# Fitting a nanobody to the N-terminal helix of an AraC family regulator

The surface this nanobody covers is a short helix near the target's N-terminus, together with the loop residues on either side. It offers hydrophobic leucine and methionine side chains, bordered by polar groups. The target is an AraC family transcriptional regulator from Hydrogenophaga sp. BPS33, and the sequence may represent just one domain.

Target sequence: MPSFSAFRLQSLMEGYDEVLEHRWEPRTFRDMHAQPFAAKAVVASGEMWLTVGDLTRQLRAGDSFEIERDVPYAERYGAEGAVCWVARRHG

Starting nanobody (VHH): QVQLQESGGGLVQPGGSLRLSCIASGRVTDDLDFGWFRQVPGKERTFVSGIAWGSPVIYYVNSVKGRFTISRDRAKNTVYLQMNSLKPEDTAVYYCAAKDTATGRRYWGQGTQVTVSS

A model of the two together, with the target as the first chain:
């Protein structure tokens, strides 16, 4: 798995506008919500469950996902939390 | 403003090697990231490898790891892509790109054709 700096380089080169590292507290739950931007993310450590529509996927370190602008999703983080690397495209 | 000019493409047999060069001119600063993209007709341009100008950060997509090496020569304002163990699926037009991380601007070269065929 690449470093955060390498993830940032790739993401900015591919046209994303903003790249950040987000640390999630243990057992955090975010109910269905949507963002006004497209995003891609990598789980850098820990684990999470991502729900889009009626499908839930378990994601562990090294796994990635993408959410298009305005698509609702929910997220639950594992017992030890997680660190995610997130790239956003606002336009 | 940054201008990019690629060279080094050509026709090679499977298993062969090529070295692509990208000469950058204009305002080449430590805030630039450089990269190579490739495009097969009918498909969108995809990222291959990248290198920061001002730091040792490098990235490769999985399909080229161990076969391709990106490097830079700061004295010559040049970025290289050494492509070894070439496969027919590496056939594409290769584009050099630069991203100014301070302004968000992206710059593209004109592309150089790489064809891997018996």
């Amino acid at each position: 798995m690449p470093s955060f700096s390498a993830f940032r380089l790739q993401s900015l080169m591919e046209g994303y506008d903003e790249v950040l590292e987000h640390r999630w507290e243990p057992r955090t739950f975010r109910d269905m919500h949507a963002q006004p931007f497209a995003a891609k993310a990598v789980v850098a450590s820990g684990e999470m469950w991502l729900t889009v529509g009626d499908l839930t996927r378990q994601l562990r370190a090294g796994d990635s996902f993408e959410i298009e602008r305005d698509v609702p999703y929910a997220e639950r983080y594992g017992a030890e939390g997680a660190v995610c690397w997130v790239a956003r495209r606002h336009g | 403003q940054v201008q990019l000019q690629e060279s080094g493409g050509g026709l090679v047999q499977p298993g062969g090697s090529l070295r692509l060069s990208c000469i950058a001119s204009g305002r080449v600063t430590d805030d630039l990231d450089f990269g190579w993209f490739r495009q097969v007709p009918g498909k969108e341009r995809t990222f291959v490898s990248g290198i920061a100008w001002g730091s040792p950060v490098i990235y490769y997509v999985n399909s080229v790891k161990g076969r391709f090496t990106i490097s830079r020569d700061r004295a010559k304002n040049t970025v290289y892509l050494q492509m070894n163990s070439l496969k027919p699926e590496d056939t594409a037009v290769y584009y050099c790109a630069a991203k100014d991380t301070a302004t968000g601007r992206r710059y593209w070269g004109q592309g150089t054709q790489v064809t891997v065929s018996s």

Numbering is sequential along each chain and follows no antibody scheme. All structures and binding outcomes here are predictions, with no experimental measurements behind them.

At the start, binder Asp33 in CDR1 rests against target Leu9. In CDR2, Val57 meets target Ser5 and Leu9, while Tyr59 lies against target Pro2, Ala6 and Gln10 and hydrogen-bonds to Gln10. The framework contributes Phe37, on target Met13, and Phe47, on target Gln10, Met13 and Glu14. From CDR3, Lys99 and Arg106 hydrogen-bond to the target backbone at Leu12 and Met13, respectively.

Every replacement is in the binder. Each mutant is made from, and compared with, the best design so far, called the baseline.

## V28I+F34L

What comes of two conservative hydrophobic replacements in CDR1?

Result: A predicted gain, and both enter the baseline. Position 28 has no lasting target contact as valine or isoleucine, and Leu34 only grazes target Met13, as Phe34 does. Elsewhere, binder Phe47 picks up target Leu9 and binder Thr101 picks up target Leu12, while binder Tyr59 leaves target Pro2. The replaced residues' own contacts do not explain the gain, so the effect may be indirect.

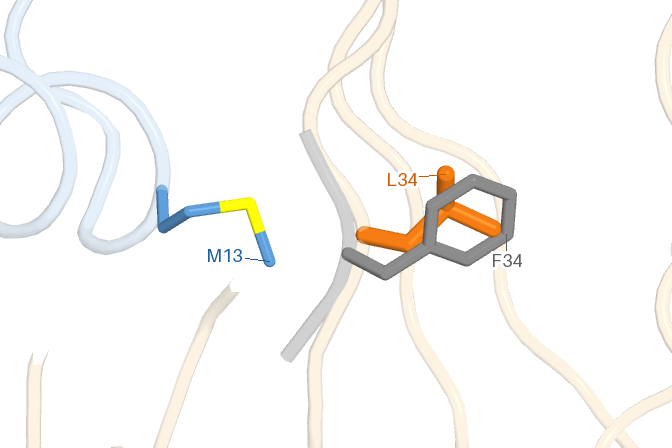
F34L beside target Met13, with the old side chain gray, the new one orange and the target blue. The close-ups each come from a single predicted structure, whose polar contacts are dashed; the discussion ignores those that don't recur across predictions.

## V57T+A102S

Does adding a hydroxyl to both CDR2 and CDR3 matter?

Result: Predicted affinity is about the same, and the baseline stays. Threonine, shaped much like valine, keeps the contacts with target Ser5 and Leu9 and adds Ala6. Neither alanine nor serine at binder position 102 steadily touches the target.

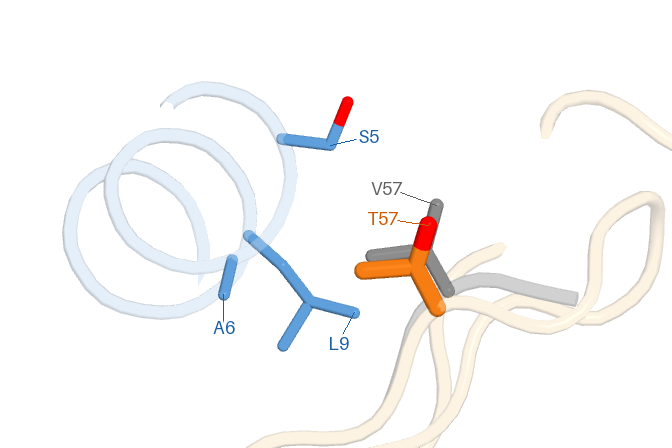
V57T with target Ser5, Ala6 and Leu9.

## D33P+R106A

What if charged residues in CDR1 and CDR3 give way to proline and alanine?

Result: A large predicted loss. In the baseline, Asp33 touches target Leu9 and Arg106 bonds to the backbone of target Met13, but the mutant cannot be placed reliably on the target. Alanine's side chain cannot donate that bond, and proline may distort CDR1. Either could be responsible.

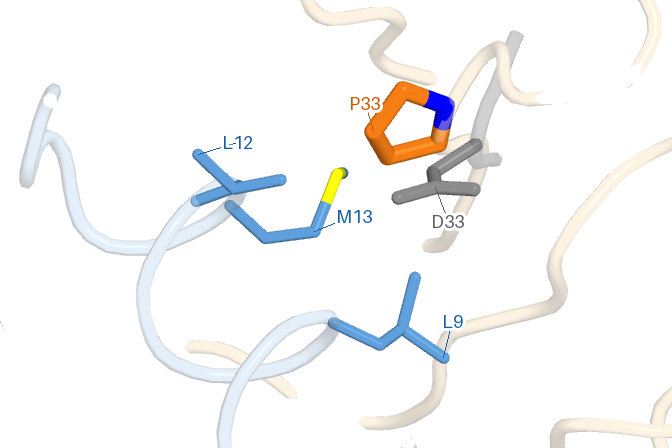
D33P with target Leu9, Leu12 and Met13.

## G50I+R106K

How does isoleucine in CDR2 fare alongside a different positive residue in CDR3?

Result: The pair is expected to reduce affinity sharply, and no dependable binding mode emerges. Binder Gly50 just brushes target Leu9, where a branched side chain may lack room. Lysine keeps the charge of Arg106 but lacks its flat guanidinium group, which may matter for bonding to the backbone of target Met13.

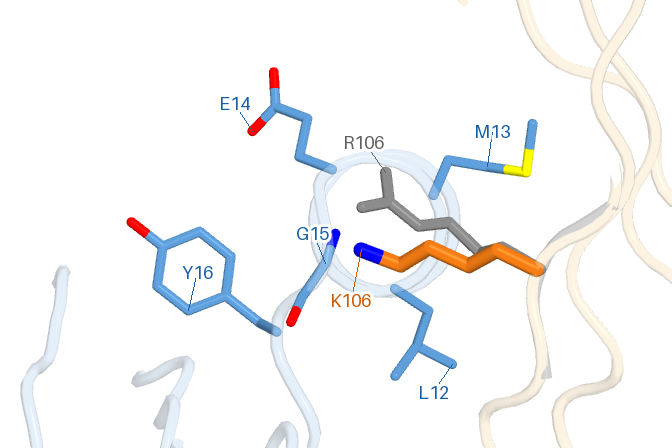
R106K laid onto the baseline pose, with target Leu12 through Tyr16.

## Y59K+R106Q

What follows when CDR2 acquires a positive charge and CDR3 gives one up?

Result: The predicted loss is large, and the mutant's position is uncertain. Lysine removes the ring that binder Tyr59 lays against target Ala6 and Gln10. Glutamine can donate hydrogen bonds but may be too short to reach target Met13 from position 106.

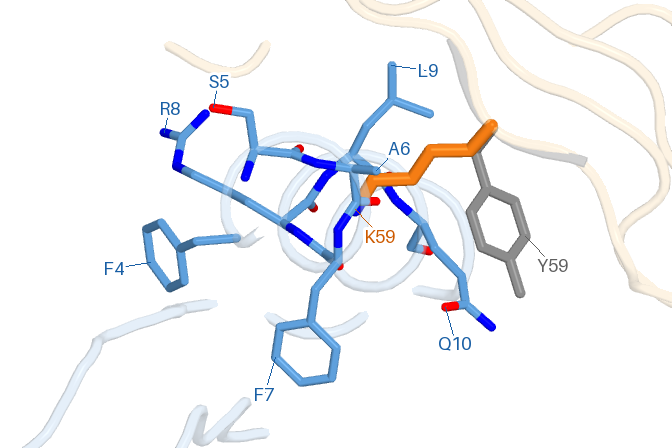
Y59K laid onto the baseline pose, with target Phe4 through Gln10.

## D33E+R106S

How does a longer acid in CDR1 combine with serine in CDR3?

Result: Affinity is expected to fall steeply, with no trustworthy complex to inspect. Glu33 keeps a negative charge at a position facing hydrophobic target Leu9, and Ser106 probably cannot span the distance to the backbone of target Met13.

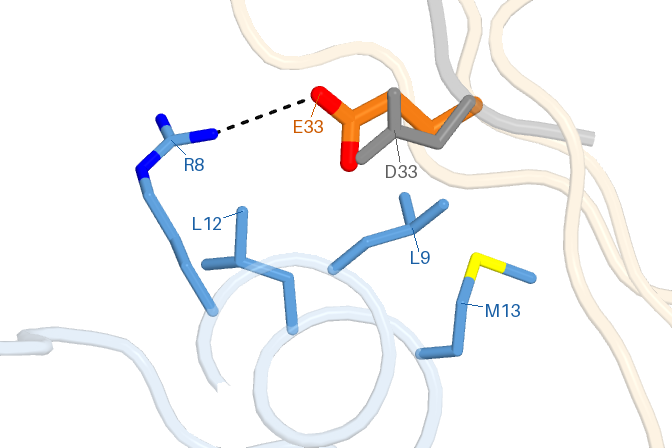
D33E with target Arg8, Leu9, Leu12 and Met13.

## G35N+Y59R

What do asparagine in CDR1 and arginine in CDR2 do together?

Result: They bring a large predicted loss and leave the pose unresolved. Binder Gly35 lies at the edge of target Met13, so asparagine might crowd that hydrophobic side chain with a polar group. Arginine replaces the tyrosine that bonds to target Gln10, though it can donate hydrogen bonds too. This mutant cannot separate the two effects.

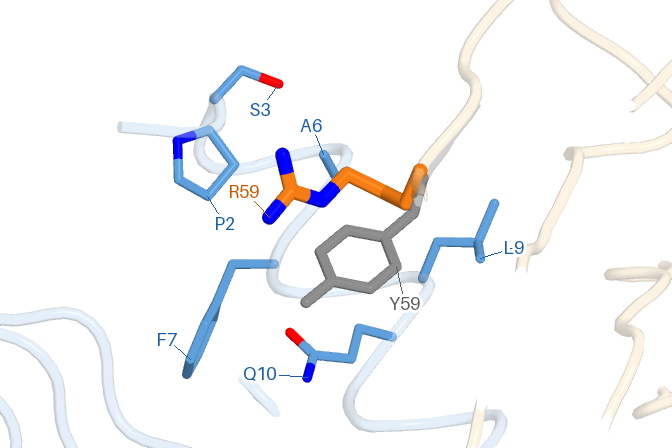
Y59R laid onto the baseline pose, near target Pro2, Ala6, Leu9 and Gln10.

## I58L+A97Y

What is the effect of an isomer swap in CDR2 and an aromatic ring at the base of CDR3?

Result: This mutant is expected to reduce affinity greatly. In the baseline, Ile58 only skims target Ala6, and Ala97 only skims target Met13. Tyrosine may be too bulky for its site, but without a credible pose, contacts cannot settle the cause.

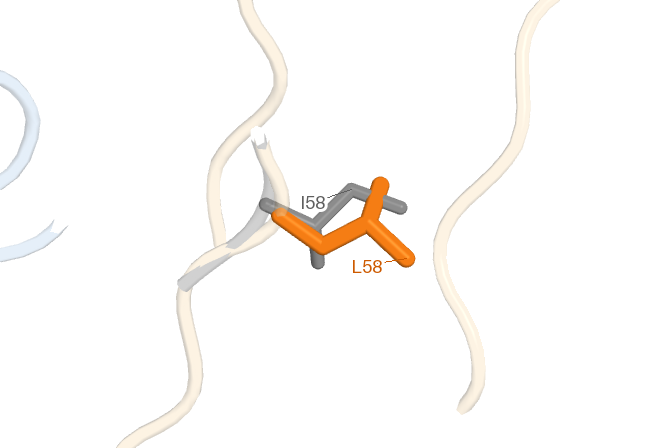
I58L laid onto the baseline pose, with no target residue close enough to draw.

## K99S+T101I

What happens when CDR3 trades lysine for serine and threonine for isoleucine?

Result: A large predicted loss, with no well-defined complex. Binder Lys99 and Thr101 both lean on target Leu12, and Lys99 also bonds to the backbone of target Leu12 and Tyr16. Serine probably lacks the reach for those bonds, although Ile101 may contribute as well.

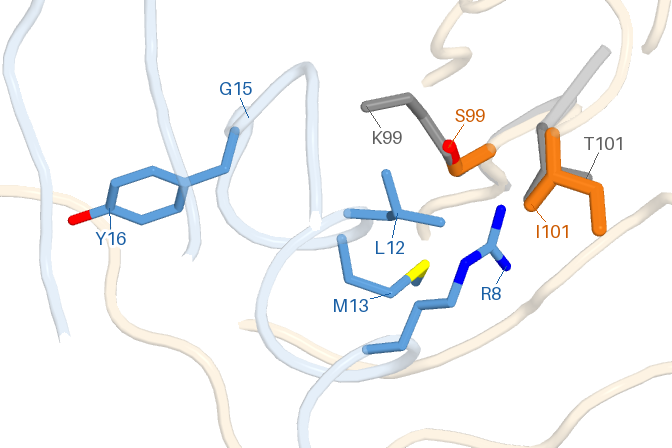
K99S+T101I with target Arg8, Leu12, Met13, Gly15 and Tyr16.

## D33Y+G50Y

How does the interface respond to a new tyrosine in both CDR1 and CDR2?

Result: Predicted affinity drops heavily, and the binder finds no convincing placement. Binder Asp33 and, marginally, Gly50 both touch target Leu9. Two large rings around the same leucine could overfill the space.

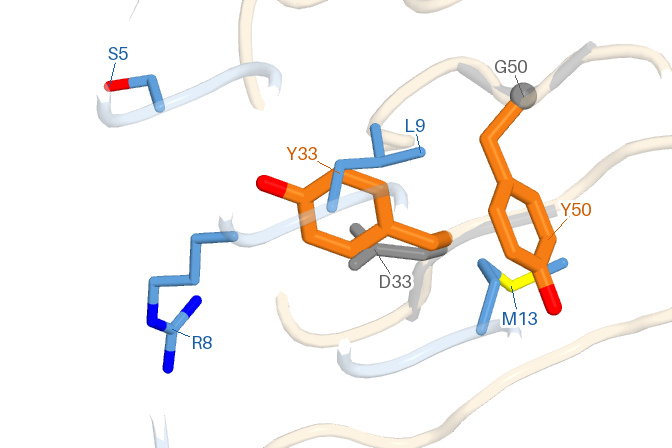
D33Y+G50Y laid onto the baseline pose, with target Ser5, Arg8, Leu9 and Met13.

## V57A+R106N

What do shorter side chains in CDR2 and CDR3 bring?

Result: A large predicted loss, and the new contacts cannot be read reliably. Alanine offers less surface than binder Val57 to target Ser5 and Leu9, while Asn106 may fall short of the backbone of target Met13.

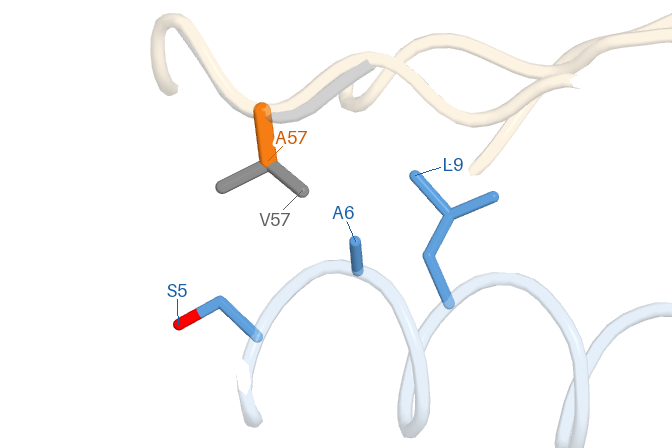
V57A laid onto the baseline pose, with target Ser5, Ala6 and Leu9.

## G35D+R106N

What if the same asparagine is paired with an acid in CDR1?

Result: This combination is also expected to reduce affinity severely, leaving the pose in doubt. Besides removing the arginine that bonds to target Met13, it puts a charge where binder Gly35 grazes that methionine. Burying a carboxylate there would probably be costly.

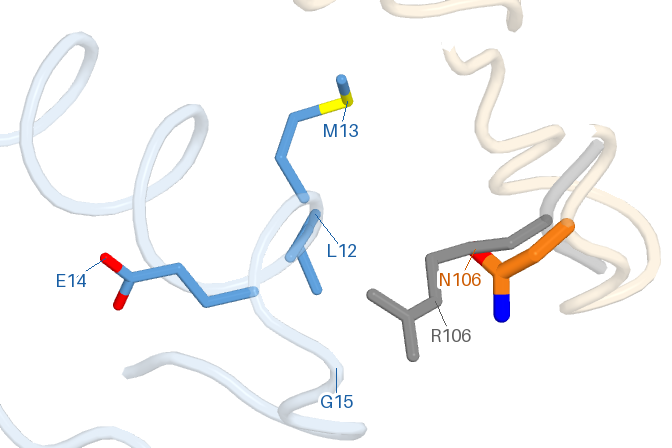
R106N laid onto the baseline pose, with target Leu12 through Gly15.

## D33L+V57T

How does leucine in CDR1 fare with threonine in CDR2?

Result: The pair is expected to enhance affinity, and both are carried forward. Where Asp33 reaches only target Leu9, Leu33 covers Leu9, Leu12 and Met13, which line one face of the helix. Thr57 again adds target Ala6, while binder Lys99 and Thr101 stop packing against target Leu12.

A nonpolar side chain suits this patch because, unlike aspartate, it sheds water cheaply. Since V57T makes little difference alongside A102S, that match is a plausible explanation, though D33L is not tested alone.

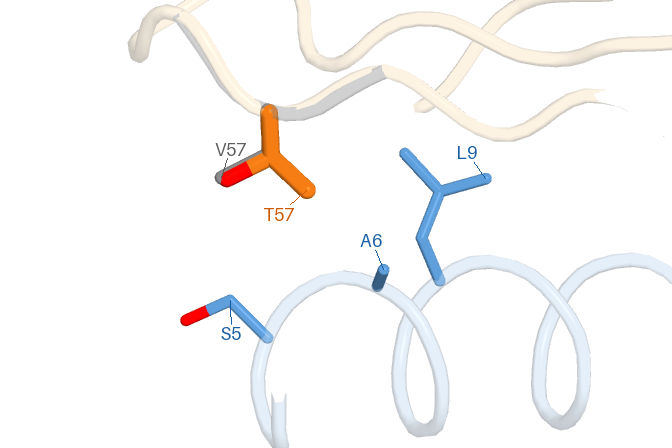
V57T with target Ser5, Ala6 and Leu9.

## I51N+T57K

What comes of placing asparagine and lysine in CDR2?

Result: A large predicted loss, without a reliable pose. Binder Thr57 fits against target Ser5, Ala6 and Leu9, where a long, charged lysine may sit poorly. Binder Ile51 hardly meets target Leu9, so asparagine might instead disturb the nanobody's own packing.

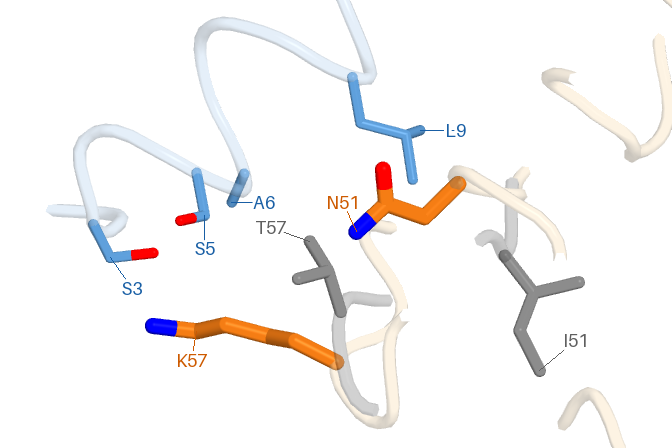
I51N+T57K laid onto the baseline pose, with target Ser3, Ser5, Ala6 and Leu9.

## T57D+I58S

What about aspartate and serine side by side in CDR2?

Result: They are expected to reduce affinity. Asp57 gives up target Ser5 and Ala6 and only brushes Leu9, and Ser58 loses isoleucine's faint contact with target Ala6. Binder Lys99 gains packing against target Leu12, and binder Arg106 against target Gly15, but this apparently does not make up for the looser CDR2.

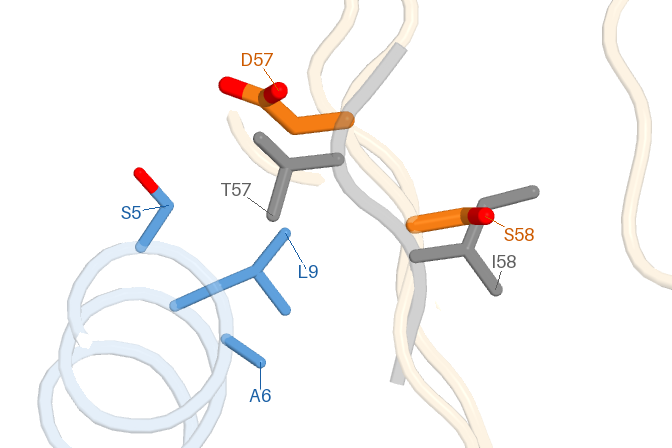
T57D+I58S with target Ser5, Ala6 and Leu9.

## P56D+Y59R

What happens when CDR2 receives both an acid and a base?

Result: A predicted gain, and both join the baseline. Asp56, like the proline, makes no sustained target contact. Arg59 keeps tyrosine's contacts with target Ala6 and Gln10, including the hydrogen bond to Gln10, and extends to Pro2. Elsewhere, binder Phe37 adds target Glu14 and binder Lys99 settles against target Leu12 and Met13, while binder Thr57 leaves target Ala6.

Arginine's reach may help, but the credit belongs to the pair. The predicted loss with G35N+Y59R therefore probably reflects Asn35 or the different baseline.

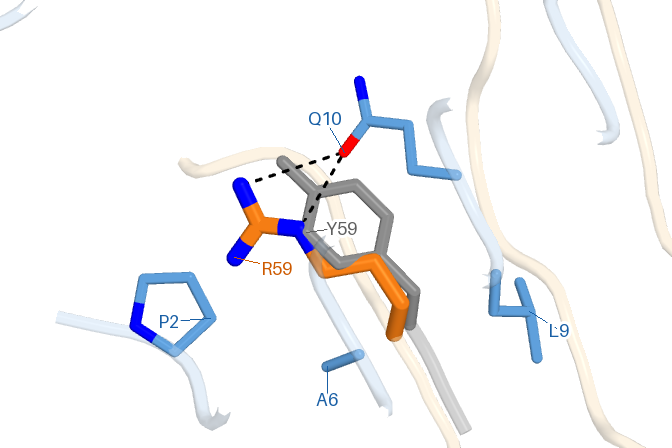
Y59R with target Pro2, Ala6, Leu9 and Gln10.

## T57I+K99R

How do isoleucine in CDR2 and a lysine-to-arginine swap in CDR3 play out?

Result: The predicted loss is large, and the binder shifts on the target. Ile57 meets target Met13 instead of Ser5 and Leu9. Arg99 bonds to the target backbone at Tyr16 and Asp17 instead of Leu12 and Tyr16, and loses lysine's packing against Leu12 and Met13.

Binder Arg59 gains target Met13 and a salt bridge to Glu14. However, binder Phe37 trades target Met13 for Gly15, and binder Phe47 loses target Leu9 and Gln10. The new contacts seem a poor exchange for the original packing.

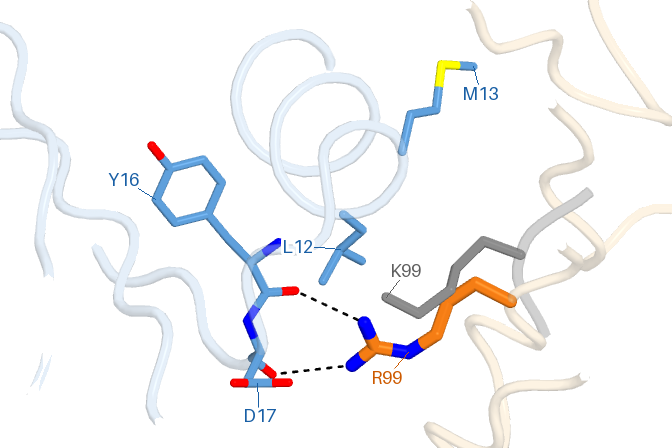
K99R with target Leu12, Met13, Tyr16 and Asp17.

## G50L+R106K

What does leucine in CDR2 do alongside lysine in CDR3?

Result: The mutant is expected to reduce affinity greatly and has no dependable pose. Binder Gly50 lightly touches target Leu9 and Met13, so leucine may obstruct the helix. Lys106 may also fail to reproduce arginine's bond to target Met13 and its packing against Gly15.

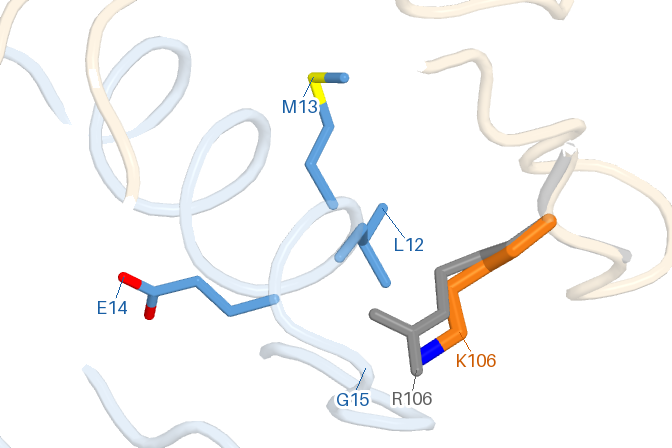
R106K laid onto the baseline pose, with target Leu12 through Gly15.

## V28I+D33L+F34L+P56D+V57T+Y59R

The best design overall carries these six replacements. It shows a large predicted gain over the start, and its interface is modelled with confidence.

Final sequence: QVQLQESGGGLVQPGGSLRLSCIASGRITDDLLLGWFRQVPGKERTFVSGIAWGSDTIRYVNSVKGRFTISRDRAKNTVYLQMNSLKPEDTAVYYCAAKDTATGRRYWGQGTQVTVSS

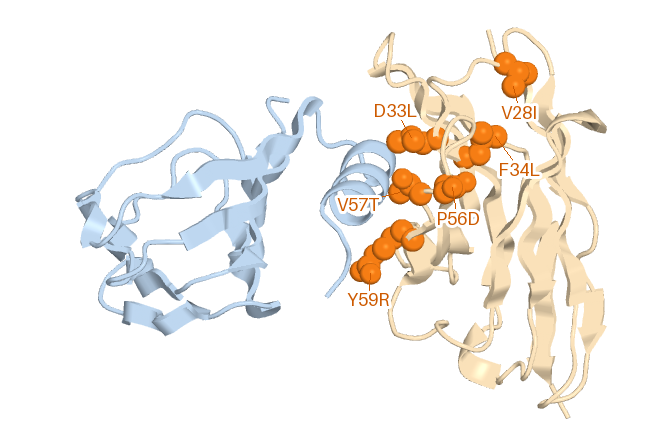
The whole final complex, with the target pale blue, the binder pale orange and side chains that differ from the start as orange spheres.

## What this target wants from a binder

The predictions favor hydrophobic cover over target Leu9, Leu12 and Met13, supplied by binder Leu33 and the framework rings of Phe37 and Phe47. Toward the start of the helix, they favor a compact, branched residue at binder position 57, threonine or valine. Position 59 suits a side chain that both packs and hydrogen-bonds to target Gln10, as tyrosine does and as arginine does in the best design.

At the other end, they favor long, positive donors to the target backbone: binder Lys99 for target Leu12 and Tyr16, and binder Arg106 for target Met13. Such donors suit the free carbonyls typical of a helix's C-terminal end. Every mutant that alters either residue shows a large predicted loss, even when the charge is kept.

The predictions also argue against enlarging binder Gly35, Gly50 or Ala97, and against a charge at position 57. Because every replacement comes with a partner, these preferences are inferred from pairs, with the most repeated support for keeping Arg106.